# Designing a nanobody against holo-[acyl-carrier-protein] synthase

The target is holo-[acyl-carrier-protein] synthase from a Clostridiales bacterium, an enzyme that attaches the phosphopantetheine arm to acyl carrier protein. The binder is a nanobody, a single antibody domain that grips mainly through three loops: CDR1, CDR2 and CDR3. Structures and outcomes alike were computed with a structure prediction model, by comparing its interface scores, and nothing here was measured. Residues are numbered sequentially along each chain.

Target sequence: MIKGVGLDLCEISRMEGKLTDERFLNRFFTSDEVSYIHSKGKCAAQTLAGLFAAKEALAKALGTGIAFDLKDVSVRHDEAGRPGYTLSGRVEQLAGGDRFHLSVSHDGGMAAAVCIREGQE

Starting binder sequence: DVQLQESGGGSVQAGGSLTLSCTASGLELEFSNVGWYRQAPGKERELIATIDFIDRITYKDSVQGRFIITRDNTGDNTKSTVTLQMNRLKPEDTAVYYCNTVDVGGQEETWGQGTRVTVSS

The predicted pose of the binder on its target:
Amino acid sequence: MIKGVGLDLCEISRMEGKLTDERFLNRFFTSDEVSYIHSKGKCAAQTLAGLFAAKEALAKALGTGIAFDLKDVSVRHDEAGRPGYTLSGRVEQLAGGDRFHLSVSHDGGMAAAVCIREGQE
Amino acid sequence: DVQLQESGGGSVQAGGSLTLSCTASGLELEFSNVGWYRQAPGKERELIATIDFIDRITYKDSVQGRFIITRDNTGDNTKSTVTLQMNRLKPEDTAVYYCNTVDVGGQEETWGQGTRVTVSS
């Protein structure tokens, strides 16, 4: 059953200055995520905004807000380019074995992410 | 130990302007959610403006368009100041103004000691 839904919107322009802010990136993103962001070239800012929105959307689907280290939520992409979550630490404990579905989209200078928390039954 | 210090309070005639500043020791305001609150005599403390750790800003309707919150990360980005520019001040803006921080992922608020603003008619 669906136990929660989270939606977040992030302005891409807000993230443009953050691309060169290594203190910000290393504070809130894993090294794998930072490498991924930097690999996207002209799309790096929208990628960063999408990853940030994805983490916020998960916090909303959990219902706790950001009550954990944002690095404990890692966004990875499968062979088809579809994004998904890898959870660790405190957020993995809060997840309780539930599944978290993720979709990310970009349009009109905005990145959007939706997270659906699905219980095991 | 974390401490916040407000400054810039004082007395001003109606229609005037003041700029409040919030600085910190023991934490980095750069990565903090910061709010300005005020408490008028005989009233409860009210939130009037916020700036989150990615510079998303909100204002209470009563100050929208007159007050401007900003974060300035001067120097080598290890020092941050959050300011509240207060324009077109009214006697009802008379209050003690407090800054407050909530660490991203943390559990504890930190408050400043407050700075008094008096607006004469």

The starting nanobody sat on a patch of target helices, strands and loops that mixes greasy side chains (F24, F28, F52, L70) with charged ones (R14, K18, R23, R27, D8, E56). In CDR1, binder E28 and E30 formed salt bridges with target R23, though E30 also lay near the like-charged D21, and F31 rested on R23, F24 and F28. In CDR2, F53 nestled against F28, F52 and L70, I54 covered R14, F24 and F52, and R56 paired with D8 and E56. In CDR3, V104 touched F28 and its backbone hydrogen-bonded to R27.

Each round below edited the best design so far, called the parent.

## Round 1: F31Y + D103S + G105V

This edit put a hydroxyl on the CDR1 aromatic, removed a charge from CDR3 and gave G105 a side chain. Predicted affinity was much lower, and the parent stayed. F31 had covered R23, F24 and F28, while D103 and G105 made only slight contact, with R27 and with I66, A67 and F68. The model settled on no reliable pose for the variant, so its new contacts are unknown. Losing a negative charge near R27 may have contributed.

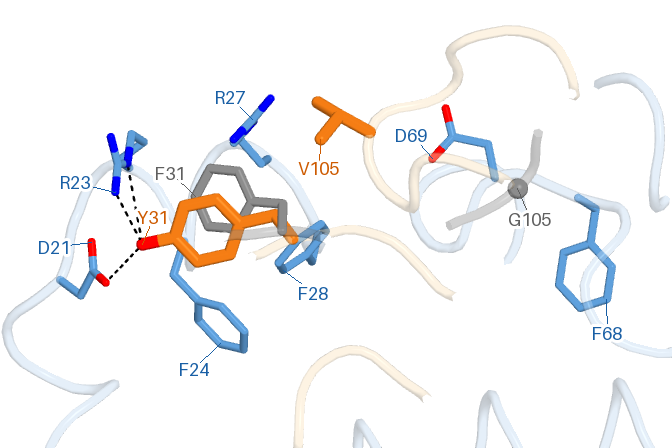
Close-up of F31Y and G105V near target R23, F24 and F28, with the old side chains gray, the new ones orange and the target's residues blue. The close-ups each come from a single predicted structure, whose polar contacts are dashed; the text goes by what most predictions agree on, which may be fewer bonds.

## Round 2: F53W + I54V + G105E

Here CDR2 received a larger aromatic and a smaller aliphatic, and CDR3 gained a negative charge. The combination ranked much lower in predicted affinity, so the parent was kept. F53 had lain against F28, F52 and L70, and I54 against R14, F24 and F52. No trustworthy pose emerged to show what replaced those contacts. One possibility is that tryptophan was too bulky for the space phenylalanine had filled.

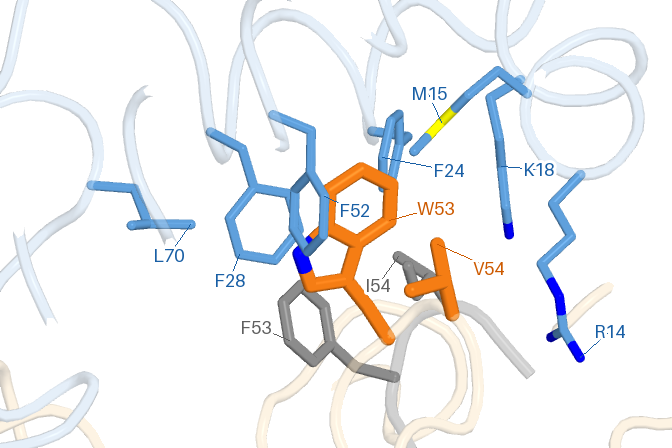
Close-up of F53W and I54V near target R14, F24, F28, F52 and L70.

## Round 3: F31L + D55Y

Leucine replaced the CDR1 aromatic, and tyrosine replaced an aspartate in CDR2. The edit was predicted to be very harmful, and the parent did not change. F31 had its contacts with R23, F24 and F28; D55 only grazed R14 and K18. The variant's pose was too uncertain to read. D55Y removed a negative charge facing two positive residues, a plausible cost, but the round cannot separate it from F31L.

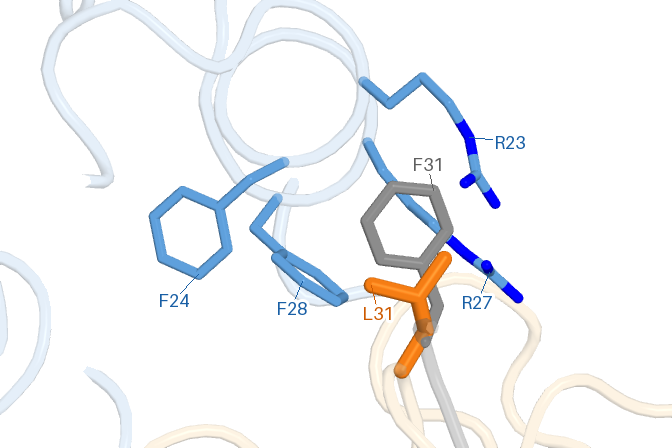
Close-up of F31L near target R23, F24, R27 and F28.

## Round 4: I54P + D103Y

Proline entered CDR2 while CDR3 swapped a charge for an aromatic ring. Predicted affinity fell, though less drastically than in the rounds before, and the parent remained. I54 had been in contact with R14, F24 and F52, and D103 had lightly touched R27. Without a dependable pose, the new arrangement is unknown. Proline's rigidity may have disturbed the loop.

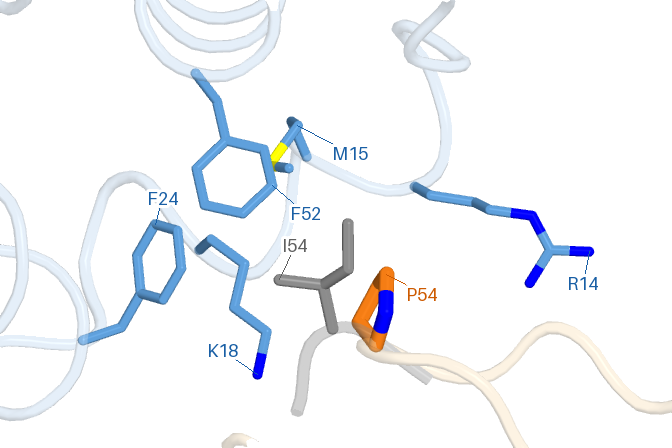
Close-up of I54P near target R14, F24 and F52.

## Round 5: D55K + V104W

A CDR2 aspartate became lysine, and a small CDR3 valine became tryptophan. Predicted affinity was far lower; the parent carried on. D55 had sat at the edge of R14 and K18, and V104 had touched F28 while its backbone hydrogen-bonded to R27. The model gave no pose firm enough to interpret. Lysine would probably be repelled by R14 and K18, since all three are positive.

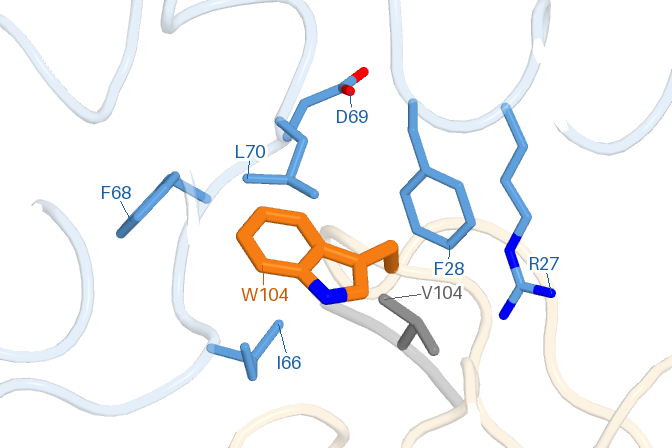
Close-up of V104W near target R27, F28, I66 and L70.

## Round 6: F53H + I54N

Two greasy CDR2 residues became polar ones. This variant ranked lower in predicted affinity, and the parent held its place. This time there was a pose to examine, but the binder had shifted. H53 hydrogen-bonded to D8, touched C10, F52 and E56, and used its backbone to reach R14. The side chain of N54 hydrogen-bonded to R14 and to the backbone of L9. These polar contacts apparently did not repay the lost greasy ones with F24, F28 and L70.

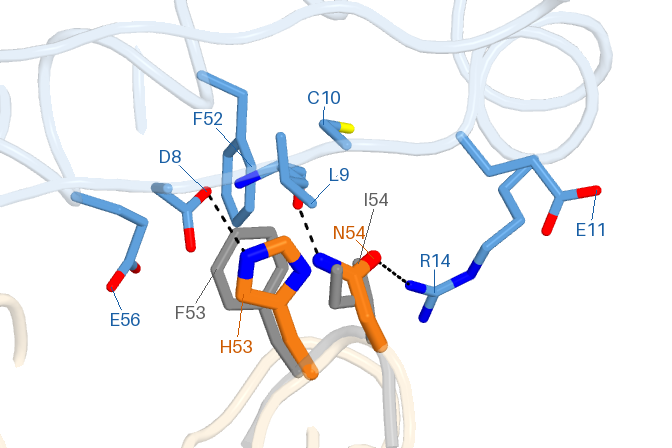
Close-up of F53H and I54N near target D8, L9, R14, F52 and E56, with the old binder laid onto the new pose.

## Round 7: E30Q + F31L

CDR1 lost a negative charge at position 30 and an aromatic ring at position 31. Predicted affinity rose, and this design became the parent. E30 had paired with R23 while crowding D21; Q30 made only slight contact with R23. L31 kept R23 and F24 but let go of F28. Elsewhere, D55 gained a salt bridge with K18, and the G105 backbone hydrogen-bonded to that of F68. Relief of the repulsion from D21 may have helped, but the two edits were not separated. F31L had done badly beside D55Y, so its effect depends on its company.

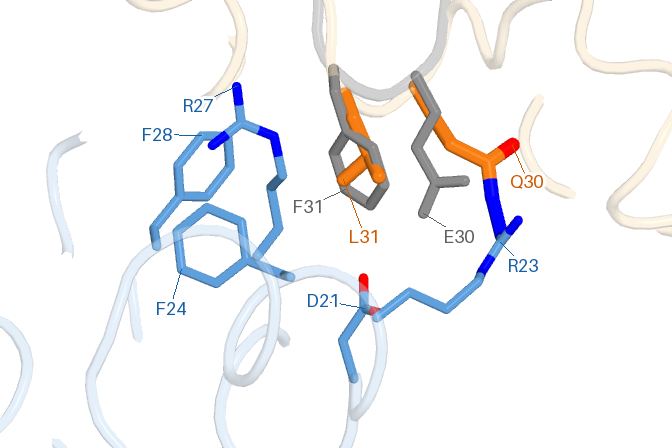
Close-up of F31L and E30Q near target D21, R23, F24 and F28.

## Round 8: D55P + G105Y

Proline replaced the CDR2 aspartate, and a large aromatic replaced the CDR3 glycine. The pair was predicted to be strongly harmful, leaving the parent in place. D55 had held K18 through a salt bridge and R14 through its backbone; G105 had its backbone bond to F68. The variant's contacts could not be modelled with confidence. Proline cannot supply the charge that paired with K18, which probably mattered.

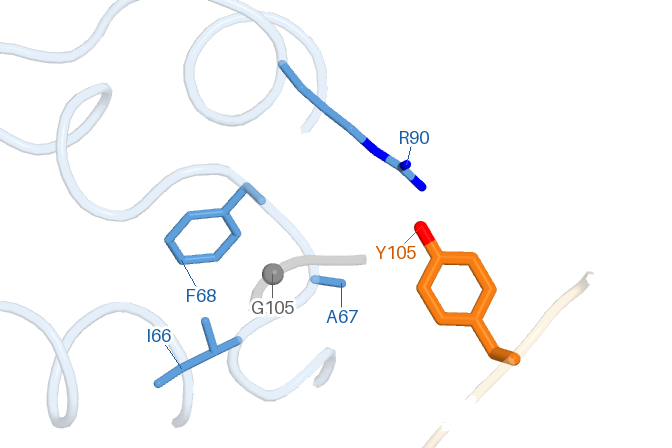
Close-up of G105Y near target I66, A67 and F68, with the variant laid onto the earlier design's pose.

## Round 9: S32Y + G106T

These edits enlarged one residue in CDR1 and one in CDR3. Predicted affinity was higher, and the variant became the new parent. Neither position had a steady target contact before or after. Elsewhere, the side chain of Q107 hydrogen-bonded to the backbone of I66 and lay against A67, while F53 lost I66 and V104 lost its backbone bond to R27. With contacts both won and lost, the interface does not clearly explain the gain.

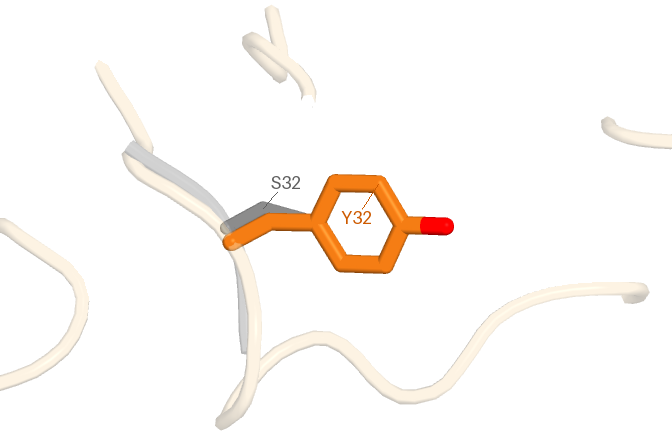
Close-up of S32Y, with no target residue close enough to be drawn.

## Round 10: L31Y + F53Y + D103N

Two tyrosines went in, and D103 lost its charge. Predicted affinity dropped sharply, so the parent stayed. In the parent, L31 touched F24, F53 reached F24, F28, F52 and L70, and D103 formed a salt bridge with R27. Y31 now hydrogen-bonded to D21 and covered R23, F24 and R27; Y53 hydrogen-bonded to E56 but lost F24 and L70. N103 kept only a light touch on R27. The new hydrogen bonds seemingly did not compensate for the lost salt bridge and greasy contact.

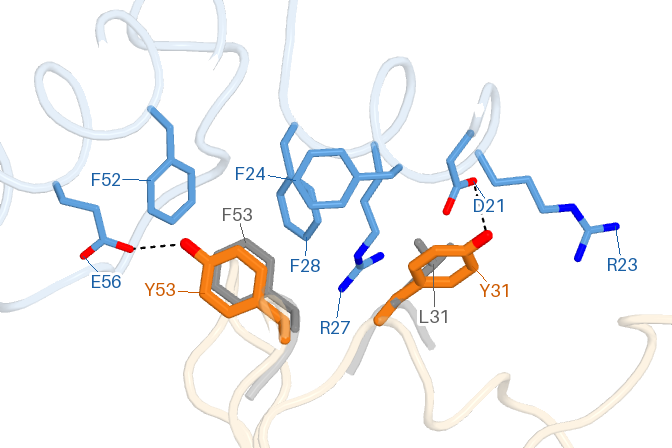
Close-up of F53Y and L31Y near target D21, R23, F24, F52 and E56.

## Round 11: L31F + D103L

Phenylalanine returned to position 31, and leucine took the place of D103. Predicted affinity was lower, and the parent was retained. F31 met R23, R27 and F28 but gave up F24, while L103 scarcely reached R27. R56 gained a salt bridge with D8, but D55 lost its own with K18. A likely reason for the decline is the loss of charge pairing at R27 and K18.

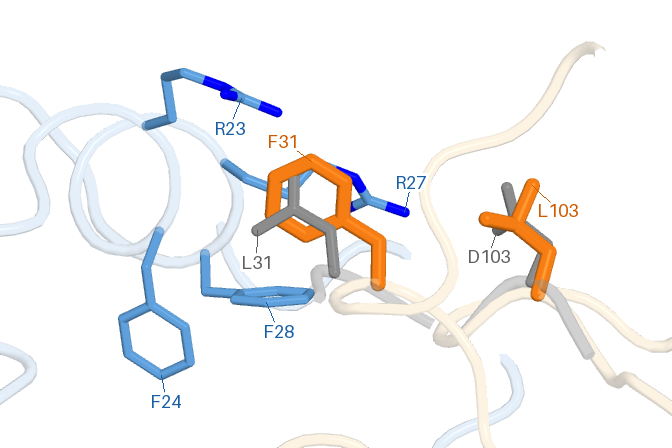
Close-up of L31F and D103L near target R23, F24, R27 and F28.

## Round 12: I54Y + D55N + V104I

CDR2 took on a larger aromatic and lost a charge, while CDR3 gained a slightly larger aliphatic. The variant ranked far lower in predicted affinity; the parent was unchanged. I54 had covered R14, M15, F24 and F52, D55 had bridged to K18, and V104 had touched F28. No clear pose replaced them. Asparagine resembles aspartate in size but lacks its charge, so the lost pairing with K18 is a reasonable suspect.

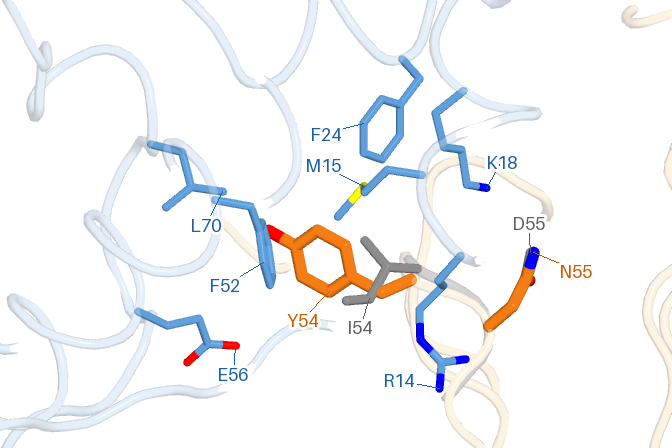
Close-up of I54Y and D55N near target R14, K18, F24 and F52, with the variant laid onto the earlier design's pose.

## Round 13: F53W + D103E

Tryptophan was placed at position 53 again, this time with a charge-preserving change in CDR3. The result was predicted to be much weaker, and the parent survived. F53 had contacted F24, F28, F52 and L70, and D103 had paired with R27. The model was unsure where the variant sat. As glutamate keeps the negative charge, size may be the issue at one or both positions.

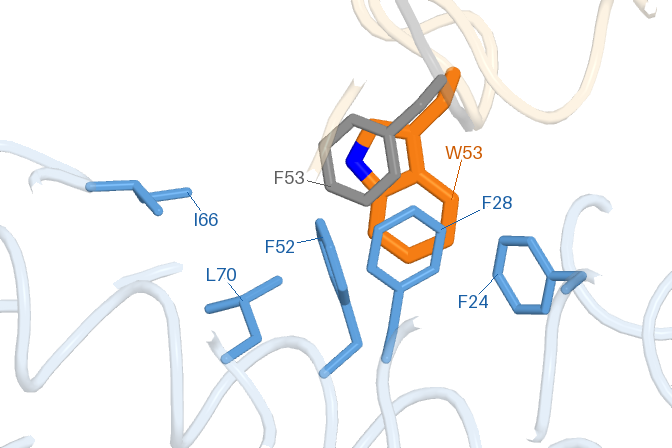
Close-up of F53W near target F24, F28, F52 and L70.

## Round 14: F53Y + D103W

This edit added a hydroxyl to the central CDR2 ring and replaced D103 with a bulky aromatic. Predicted affinity fell steeply, so the parent continued. The same greasy cluster around F53 and the same D103–R27 salt bridge were at stake, and no reliable pose showed their fate. Tryptophan cannot form that salt bridge, which probably counted against it.

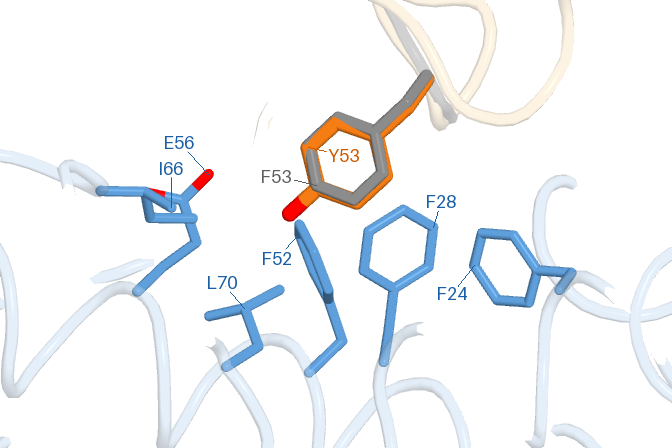
Close-up of F53Y near target F24, F28, F52 and L70, with the variant laid onto the earlier design's pose.

## Round 15: L31A + F53G

Both edits cut side chains back. They were predicted to be highly harmful together, and the parent was kept. L31 had rested on F24, and F53 on F24, F28, F52 and L70; the variant's placement remained unresolved. Glycine has no side chain to cover those greasy residues, a likely source of much of the loss.

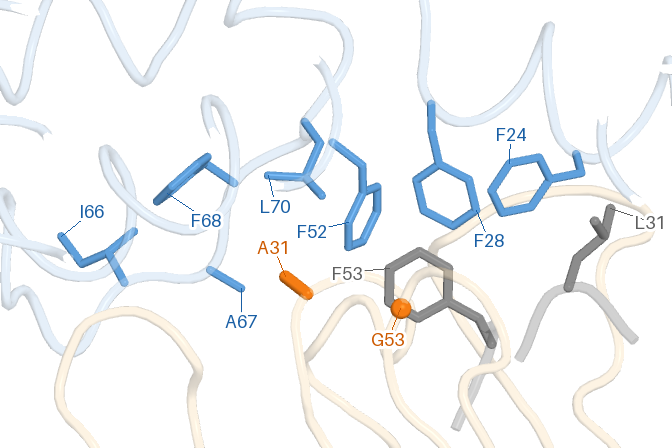
Close-up of F53G and L31A near target F24, F28, F52 and L70.

## Round 16: I54Q + V102E + Q107G

CDR2 gained a polar side chain, and CDR3 gained a charge at 102 and lost a side chain at 107. Predicted affinity was higher, making this the new parent. I54 had covered R14, M15, F24 and F52. Q54 kept F52, hydrogen-bonded to E56 through its side chain and reached R14 through its backbone. E102 had no steady target contact, and G107 lost Q107's contacts with I66 and A67. R56 gained a salt bridge with D8 and a side-chain hydrogen bond to the backbone of L9. Glutamine's ability to combine polar and packing contacts may suit this mixed spot, though the three edits were not tested apart.

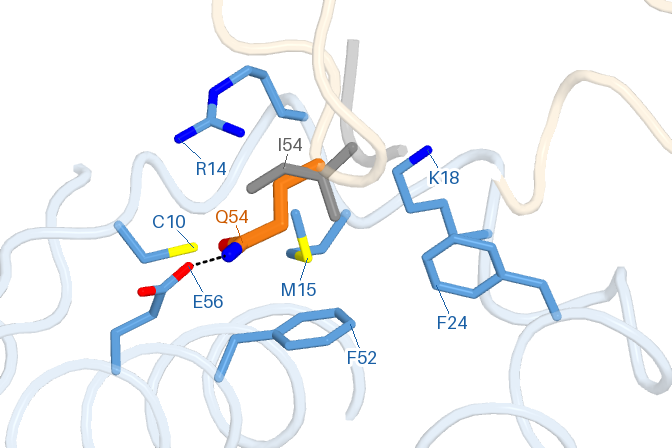
Close-up of I54Q near target R14, M15, F24, F52 and E56.

## Round 17: F53N + R56E

A polar residue replaced F53, and R56 had its charge reversed. Predicted affinity was far lower, and the parent stood. F53 had touched F24, F28, F52, I66 and L70. R56 had paired with target D8 and E56 and bonded to the backbone of L9, despite lying near the like-charged R14. The new pose was too uncertain to describe. A glutamate at binder position 56 would probably be repelled by D8 and E56.

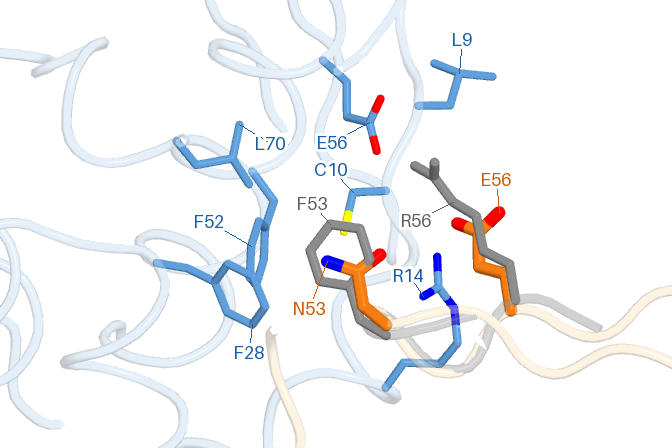
Close-up of F53N and R56E near target L9, F28, F52, E56 and L70, with the variant laid onto the earlier design's pose.

## Round 18: L31A + D55E + R56Y

This edit trimmed L31, lengthened an acid and replaced an arginine with tyrosine. It ranked much lower in predicted affinity, so the parent was not replaced. L31 had touched F24 and R27, D55 had bridged to K18, and R56 had held D8, E56 and L9. None of the new contacts could be assigned confidently. Tyrosine lacks the positive charge that R56 offered the two acids, a probable cost.

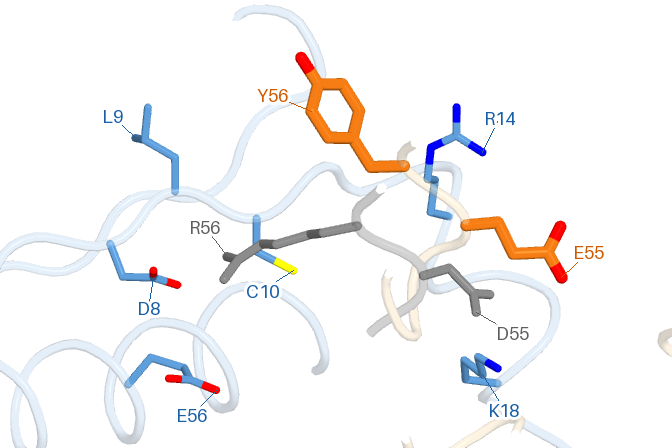
Close-up of R56Y and D55E near target D8, L9, R14, K18 and E56.

## The final design

The best design was the parent from round 16, carrying E30Q, F31L, S32Y, I54Q, V102E, G106T and Q107G. Its predicted affinity was far higher than the starting design's, and its modelled interface was confident.

Final binder sequence: DVQLQESGGGSVQAGGSLTLSCTASGLELQLYNVGWYRQAPGKERELIATIDFQDRITYKDSVQGRFIITRDNTGDNTKSTVTLQMNRLKPEDTAVYYCNTEDVGTGEETWGQGTRVTVSS

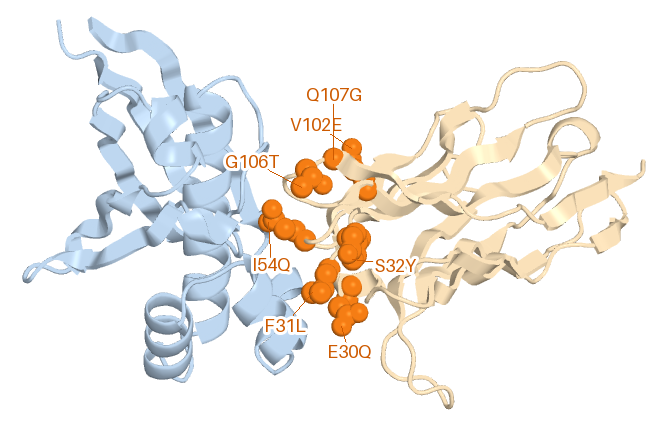
The whole final complex, with the target pale blue, the binder pale orange and the side chains that differ from the start shown as orange spheres.

## What this target wants from a binder

The predictions favor a greasy center ringed by matched charges. F53 is the center, lying against target F24, F28, F52, I66 and L70. Tryptophan, tyrosine, histidine, asparagine and glycine all ranked lower there, always alongside other edits, so phenylalanine is the safest choice.

Around it, the target's basic residues call for acids: D55 for K18, D103 for R27 and E28 for R23. Every replacement tried at 55 and 103 accompanied a decline, even glutamate, which keeps the charge. That hints that aspartate's size matters too, though no replacement was tested alone. Target D8 and E56 call for a positive side chain, and R56 supplies it; glutamate and tyrosine there both came with large predicted losses.

Other positions need more caution. Position 54 favored glutamine in company, while valine, proline, asparagine and tyrosine appeared in declining rounds. At 31, leucine did well beside E30Q but poorly beside D55Y; tyrosine, alanine and a return to phenylalanine did not help. Small residues, V104 and G105, look best kept near F28 and the I66–F68 loop, since every bulkier substitute coincided with a loss.

The predictions advise against placing acids beside D21, D8 or E56, placing bases beside R14 and K18, or giving up the greasy center for extra hydrogen bonds. S32Y and G106T are a reminder that a predicted gain can come without any direct contact to explain it.